The antibody Fv described here covers a patch of helix, strand and loop on a SarA/Rot family transcriptional regulator from Mammaliicoccus sciuri. Lysines and arginines mingle there with hydrophobic side chains, and the loops carry acidic residues.

Target sequence: MNINEILDYETRRINIEKHLLLTEDISYQELMILNIIKNYESDIVNMKNLRSEALSYGLDYQKSITSLFKKGYFLKRRCEKDERKVEIYKVDYQKINNKIKVLEQLVNEK

Starting design: VH: EVKLEESGGGLVQPGGSMKLSCAASGFTFSSTGMDWVRQSPEKGLEWVAEISSSSSGNAIHYAESVKGRFTVSRDDSKSSVYLQMNSLRAEDTGIYYCSGPTGDYWGQGTLVTVSA VL: QVVLTQSPGIMSASPGEKVTITCSASSSVEYMYWFQQKPGTSPKLWIYSTDELASGVPARFRGSGSGTSYSLTISRMEAEDAATYYCQQHWEPPPTFGGGTKLEIK

Predicted complex (target, then binder):
Amino acid sequence: MNINEILDYETRRINIEKHLLLTEDISYQELMILNIIKNYESDIVNMKNLRSEALSYGLDYQKSITSLFKKGYFLKRRCEKDERKVEIYKVDYQKINNKIKVLEQLVNEK
Amino acid sequence: EVKLEESGGGLVQPGGSMKLSCAASGFTFSSTGMDWVRQSPEKGLEWVAEISSSSSGNAIHYAESVKGRFTVSRDDSKSSVYLQMNSLRAEDTGIYYCSGPTGDYWGQGTLVTVSA
Amino acid sequence: QVVLTQSPGIMSASPGEKVTITCSASSSVEYMYWFQQKPGTSPKLWIYSTDELASGVPARFRGSGSGTSYSLTISRMEAEDAATYYCQQHWEPPPTFGGGTKLEIK
Repeated sequence: MNINEILDYETRRINIEKHLLLTEDISYQELMILNIIKNYESDIVNMKNLRSEALSYGLDYQKSITSLFKKGYFLKRRCEKDERKVEIYKVDYQKINNKIKVLEQLVNEK
Repeated sequence: EVKLEESGGGLVQPGGSMKLSCAASGFTFSSTGMDWVRQSPEKGLEWVAEISSSSSGNAIHYAESVKGRFTVSRDDSKSSVYLQMNSLRAEDTGIYYCSGPTGDYWGQGTLVTVSA
Repeated sequence: QVVLTQSPGIMSASPGEKVTITCSASSSVEYMYWFQQKPGTSPKLWIYSTDELASGVPARFRGSGSGTSYSLTISRMEAEDAATYYCQQHWEPPPTFGGGTKLEIK
């Protein structure tokens, strides 16, 4: 891949990001975090594991988690075995899948 | 559209048994934890039990008031959750609801009356 | 377990009045949910994540609070707002509900 192909990719990504914010009220980073959550295929998600995986992709997980919680994608609760730990639960997979489908449609368009 | 439909309620004597069912549709049931909540005039709304998704290992928790007497289970092939109630007491009388994936869906409820 | 105490237990308000219902927690929680219930119907999610209105909830409703003190406010009472309102916490297992506040129209 040469530098011009890299620039074309970055231009496409930026345009998709703008479209998602304007029409779907979701940021690119938020959607990437929702995809990580989706791939656990679980209604209970460990915050430490999610943080670690988000950081490995360079994502700003803290702000995104707060925003996604406020938007109703999941709940947060204290863990029963350790009250100092927090977990994500009651994940709304239908809501997540609907948003991921919009991204996939945008990516597959010319 | 999300739909939850409880069934199986009715009149039962103290010490008796009853099994409630909740049929679910409109979401990915196998990835979703489910709750039972009951309501009575004297106690109001009371959380009864939860069962996590199959992918979370079907973890089960009960309210202290029903522990040892009630058993929750799920059958993903039928998109259904069940509540087996044994050793019923008068204070178990109430409307029993199942609750779905986001907390904003409740079934219509099924009435359980425990009376001599 | 977190005990939620709602105040008042029952109240009346005239059309156009400001209404405030409180929910006090026995220990700190990070957020609060509110449900509305009318006779013969299931509870409906009304306010989630402390201050977010559920779909279809009129803008005259507001949720607020933090820690151990939460409230639901109606800026201008309307007849259709007469119902019982319950707070619920999910933060500290097990989930618990308040005892409810019955709001009547004068």

All structures and binding outcomes below come from computation, and none has been measured. The prefixes H: and L: mark the binder's heavy and light chains, and residues without a prefix belong to the target. Numbering runs sequentially along each chain. Each mutant is made from the current lead, which is at first the starting design.

Q: H:Pro101, in CDR-H3, only grazes Lys90 and Val91. Does H:P101I compromise predicted binding relative to the starting design?

A: No, it roughly matches it, and proline stays. Isoleucine rests against Asp92, a charged partner that probably offers a hydrophobic side chain little.

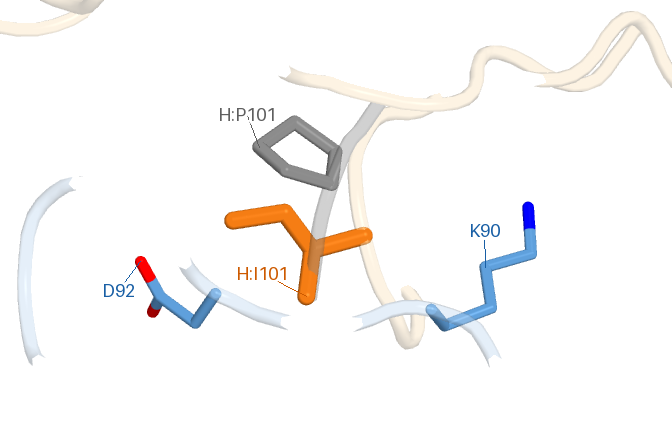
H:P101I beside Lys90 and Asp92, with the old side chain in gray, the new one in orange and target residues in blue. Only one of the repeated predictions is pictured each time, with dashes for its possible hydrogen bonds; some don't hold up in repeat predictions, and the text doesn't count them.

Q: H:Gly33, in CDR-H1, hydrogen-bonds to Asp43 through its backbone. Is H:G33W predicted to weaken or strengthen binding?

A: To strengthen it, and this mutant becomes the current lead. The backbone bond gives way to packing against Asp43, Tyr89 and Lys90. Elsewhere, H:Ser52 gains a hydrogen bond to Asp43 and the H:Pro101 backbone bonds to Lys90, while L:Tyr33 loses touch with Leu75. The broad indole probably fills space that glycine leaves empty.

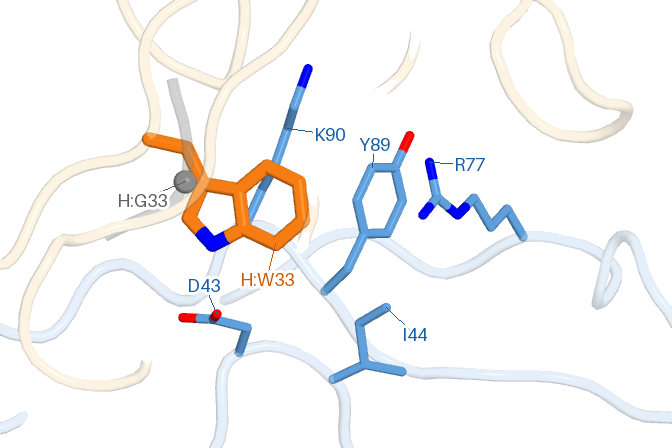
H:G33W with Asp43, Ile44, Arg77, Tyr89 and Lys90.

Q: L:Pro93, in CDR-L3, lies against Arg77 and Arg78. Where does the L:P93Q mutant land relative to the current lead?

A: On par in the prediction, so it is not carried forward. Glutamine contacts Arg77 and Glu80 and hydrogen-bonds to the Arg78 backbone, apparently an even trade for proline's packing and rigidity.

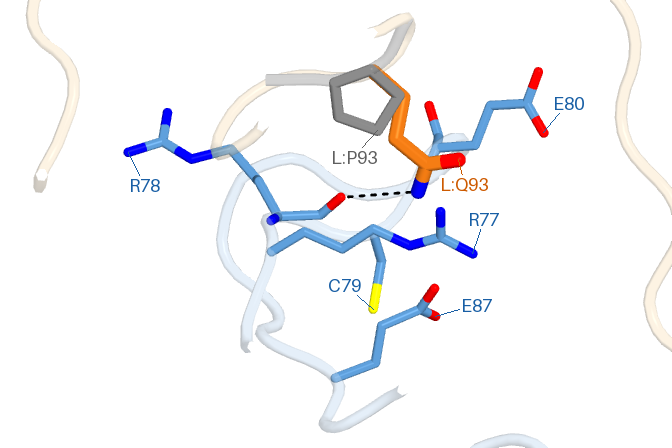
L:P93Q with Arg77, Arg78 and Glu80.

Q: H:Ser56, in CDR-H2, touches Asp43 and hydrogen-bonds to it. What is the verdict on H:S56Y for modelled binding: a help, a hindrance or neither?

A: Neither, really, and serine remains. Tyrosine spreads over Glu41, Ser42, Asp43 and Tyr93, which may just offset the loss of serine's hydrogen bond.

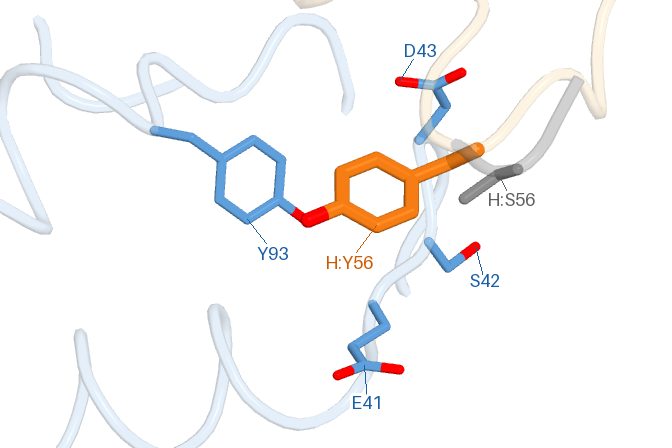
H:S56Y with Glu41, Ser42, Asp43 and Tyr93.

Q: L:Pro95, in CDR-L3, makes no lasting contact with the target. Does L:P95E compromise predicted binding?

A: No, it is an improvement, and the current lead becomes H:G33W+L:P95E. Glutamate hydrogen-bonds to Tyr89 and forms a salt bridge with Lys90. L:Tyr33 returns to Leu75, while H:Pro101 loses its backbone bond to Lys90. The gain likely comes from placing a carboxylate within reach of both a hydrogen-bond donor and a positive charge.

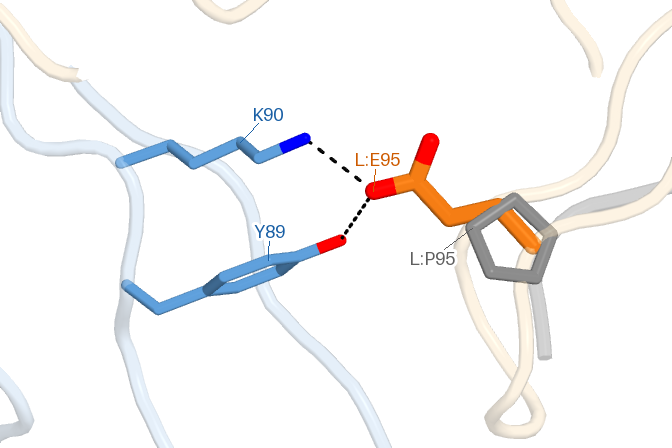
L:P95E with Tyr89 and Lys90.

Q: With L:Glu95 now in its loop, L:Pro93 still rests on Arg77 and Arg78. Where does L:P93Q land in this setting?

A: Level with the current lead, by computation, so proline stays. Glutamine again contacts Arg77 and bonds to the Arg78 backbone. A new hydrogen bond may bring little when it replaces bonds to water.

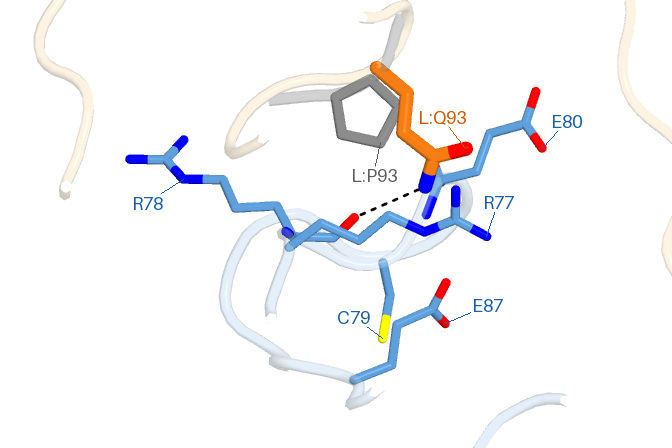
L:P93Q beside Arg77, Arg78 and Glu80.

Q: In the current lead, H:Ser56 keeps its hydrogen bond to Asp43. Does H:S56Y weaken or strengthen modelled binding here?

A: It weakens it and is set aside. Tyrosine covers the same residues as before and makes a backbone-to-backbone bond with Asp43, but H:Trp33 loses contact with Ile44, and L:Pro93 with Arg78. The ring may nudge this lead out of its fit, which would explain why the same substitution is neutral before L:P95E.

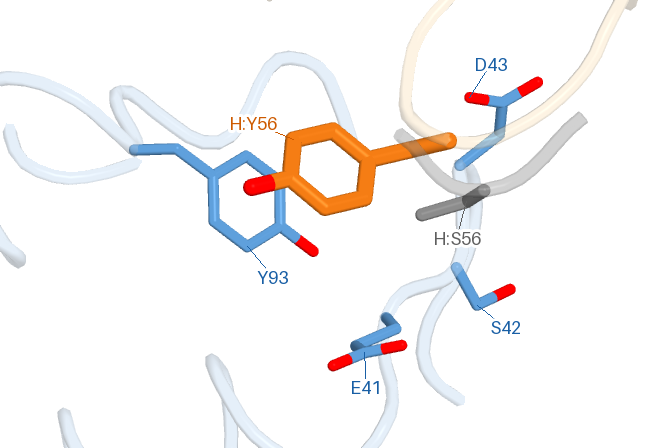
H:S56Y beside Glu41, Ser42, Asp43 and Tyr93.

Q: L:Glu92, in CDR-L3, forms a salt bridge with Arg78 but sits near the like charge of Glu83. Is L:E92S expected to help binding, hinder it or do neither?

A: Neither, and glutamate is retained. Serine has no stable target contact, though the H:Pro101 backbone regains its bond to Lys90. Removing an attraction and a repulsion together plausibly cancels out.

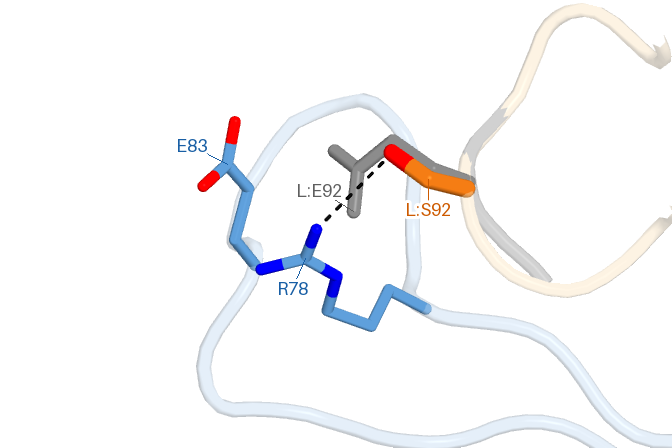
L:E92S with Arg78 and Glu83.

Q: H:Trp33 now nestles against Asp43, Ile44, Tyr89 and Lys90. Does H:W33Y compromise computed binding?

A: Yes, it does, so tryptophan stays. Tyrosine keeps Asp43, Tyr89 and Lys90 but misses Ile44. The H:Ser52 bond to Asp43 gives way to a backbone bond from H:Ser53, and H:Pro101 no longer leans on Lys90. The smaller ring seems to fill the site less completely.

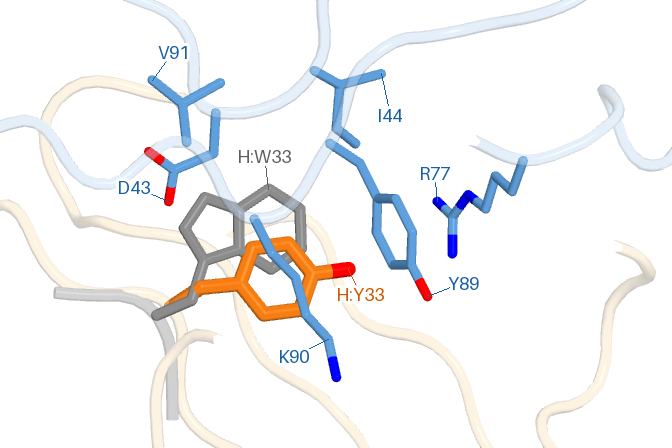
H:W33Y with Asp43, Ile44, Tyr89 and Lys90.

Q: L:His90, in CDR-L3, sits against Leu75. Where does the L:H90D mutant land relative to the current lead?

A: Far below it in the prediction, and it is dropped. The binder cannot be placed reliably on the target, so no contacts are available to explain the loss. One possibility is that burying a negative charge beside a leucine is very costly.

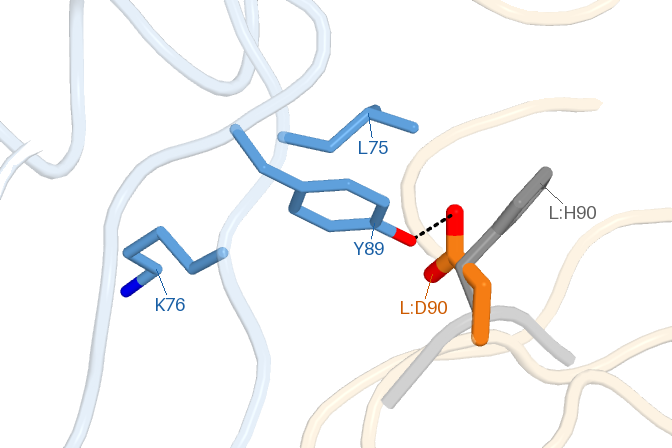
L:H90D with Leu75, Lys76 and Tyr89.

Q: L:Tyr31, in CDR-L1, lies across Phe69, Leu75 and Lys76 and hydrogen-bonds to the Lys76 backbone. Does L:Y31D weaken or strengthen predicted binding?

A: It weakens it, and tyrosine is kept. Aspartate touches only Phe69, and the heavy chain's contacts with Asp43 and Lys90 shift as well. Neighbouring L:Glu30 gains a salt bridge to Lys76, but that apparently cannot replace tyrosine's packing and hydrogen bond.

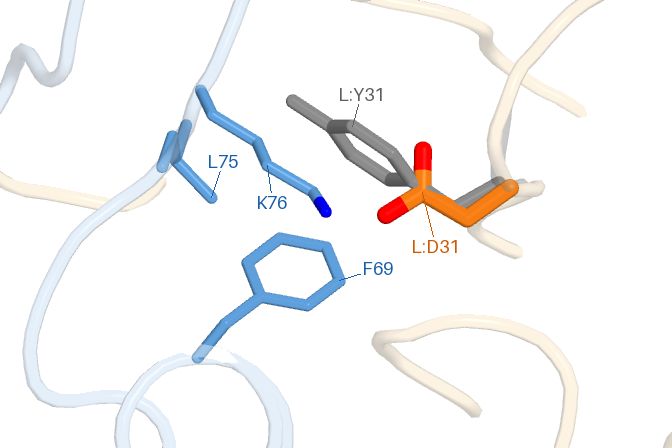
L:Y31D with Phe69, Leu75 and Lys76.

Q: H:Gly57, in CDR-H2, just brushes Asp43. What is the verdict on H:G57H for computed binding: help, hindrance or neither?

A: Neither, so the current lead stands. Histidine makes the same glancing contact, suggesting that its side chain lies mostly outside the interface.

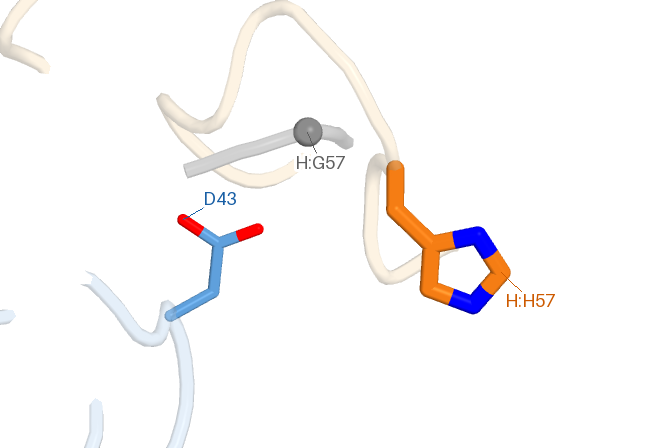
H:G57H with Asp43.

Q: In the current lead, H:Pro101 leans on Lys90. Does H:P101I compromise modelled binding in this background?

A: No, the two are about equal, and proline remains. Isoleucine leaves Lys90 and only skims Asp92, so proline's contact probably contributes little.

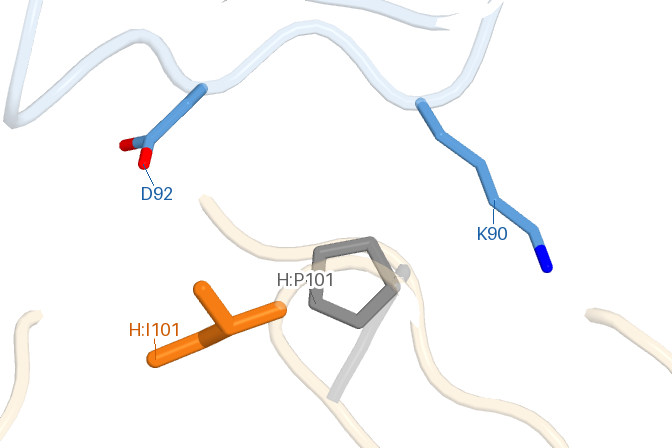
H:P101I with Lys90 and Asp92.

Q: L:Glu92 still pairs with Arg78, close to Glu83. Is L:E92W expected to weaken or strengthen binding?

A: Neither; the prediction holds steady and the lead is unchanged. Tryptophan lies against Arg78 and Glu83. Added packing and relief from repulsion may balance the lost salt bridge, although the similar result with serine suggests a simply tolerant position.

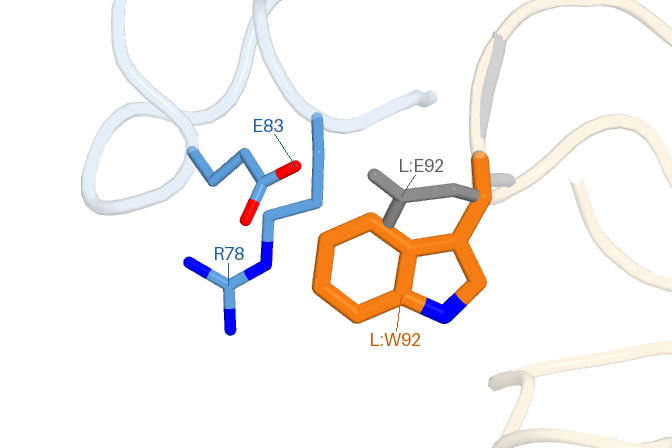
L:E92W with Arg78 and Glu83.

Q: H:Trp33 contacts Asp43, Ile44, Tyr89 and Lys90. Where does the H:W33Q mutant land relative to the current lead?

A: Below it, as modelled, so it is not kept. Glutamine retains only Lys90, while H:Ser52 lets go of Asp43 and H:Pro101 of Lys90. New contacts from H:Ser53 to Asp43 and from H:Thr102 to Asp92 do not appear to compensate. With glycine and tyrosine also trailing tryptophan, the site seems to favor a large, flat surface.

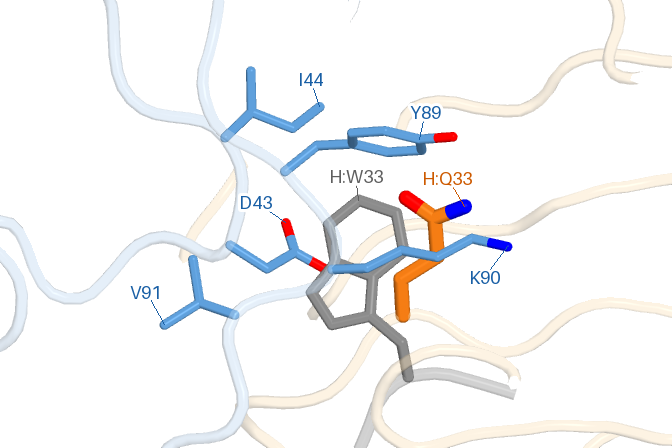
H:W33Q with Asp43, Ile44, Tyr89 and Lys90.

Q: H:Ser56 hydrogen-bonds to Asp43. Is H:S56W a help, a hindrance or neither for predicted binding?

A: A hindrance, and serine stays. Tryptophan reaches Glu41, Ser42 and Tyr93 but gives up Asp43, and L:Tyr31 loses its packing against Lys76. As with tyrosine, extra surface here seems at best to repay the lost serine bond, and may disturb the fit elsewhere.

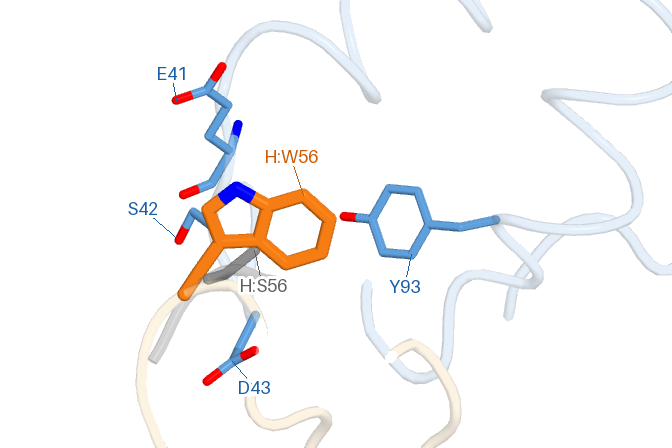
H:S56W with Glu41, Ser42, Asp43 and Tyr93.

Q: Which design comes out best overall?

A: H:G33W+L:P95E, which is predicted to bind better than the starting design. Confidence in its modelled interface is moderate.

Final design: VH: EVKLEESGGGLVQPGGSMKLSCAASGFTFSSTWMDWVRQSPEKGLEWVAEISSSSSGNAIHYAESVKGRFTVSRDDSKSSVYLQMNSLRAEDTGIYYCSGPTGDYWGQGTLVTVSA VL: QVVLTQSPGIMSASPGEKVTITCSASSSVEYMYWFQQKPGTSPKLWIYSTDELASGVPARFRGSGSGTSYSLTISRMEAEDAATYYCQQHWEPPETFGGGTKLEIK

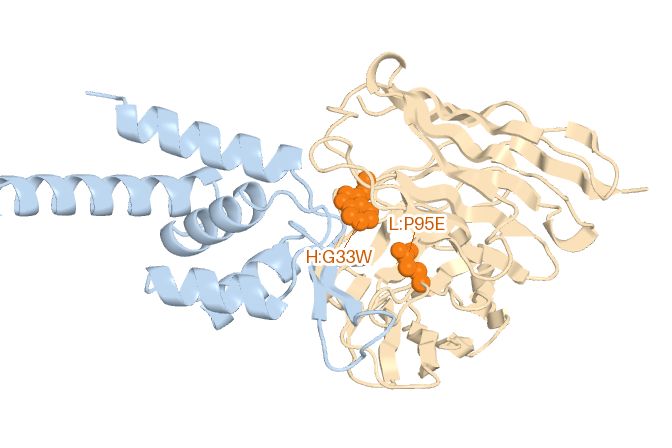
The whole final complex, with the target in pale blue, the binder in pale orange and the side chains from H:G33W+L:P95E as orange spheres.

Q: What does this target want from a binder?

A: The predictions favor engaging Tyr89 and Lys90 from both chains. Tryptophan at H:33 spans them and the loop bearing Asp43 and Ile44. Glutamate at L:95 bonds to Tyr89 and joins H:Asp35 and H:Glu50 around the charge of Lys90. Near Leu75, the predictions favor keeping the rings of L:Tyr31 and L:His90, and beside Asp43 a small hydrogen-bonding residue such as H:Ser56. In the model, L:Trp91 also lies along Lys76 to Arg78, and L:Asp51 and L:Glu52 pair with Lys70, though no mutant tests them.

The substitutions tried at H:57, H:101, L:92 and L:93 make little computed difference. The predictions disfavor smaller side chains at H:33, bulky aromatics at H:56 in the final background, and aspartate at L:31 or, above all, L:90. Despite the many basic residues on this surface, added negative charge appears useful where it meets a specific partner, and harmful where it replaces a ring on the hydrophobic patch.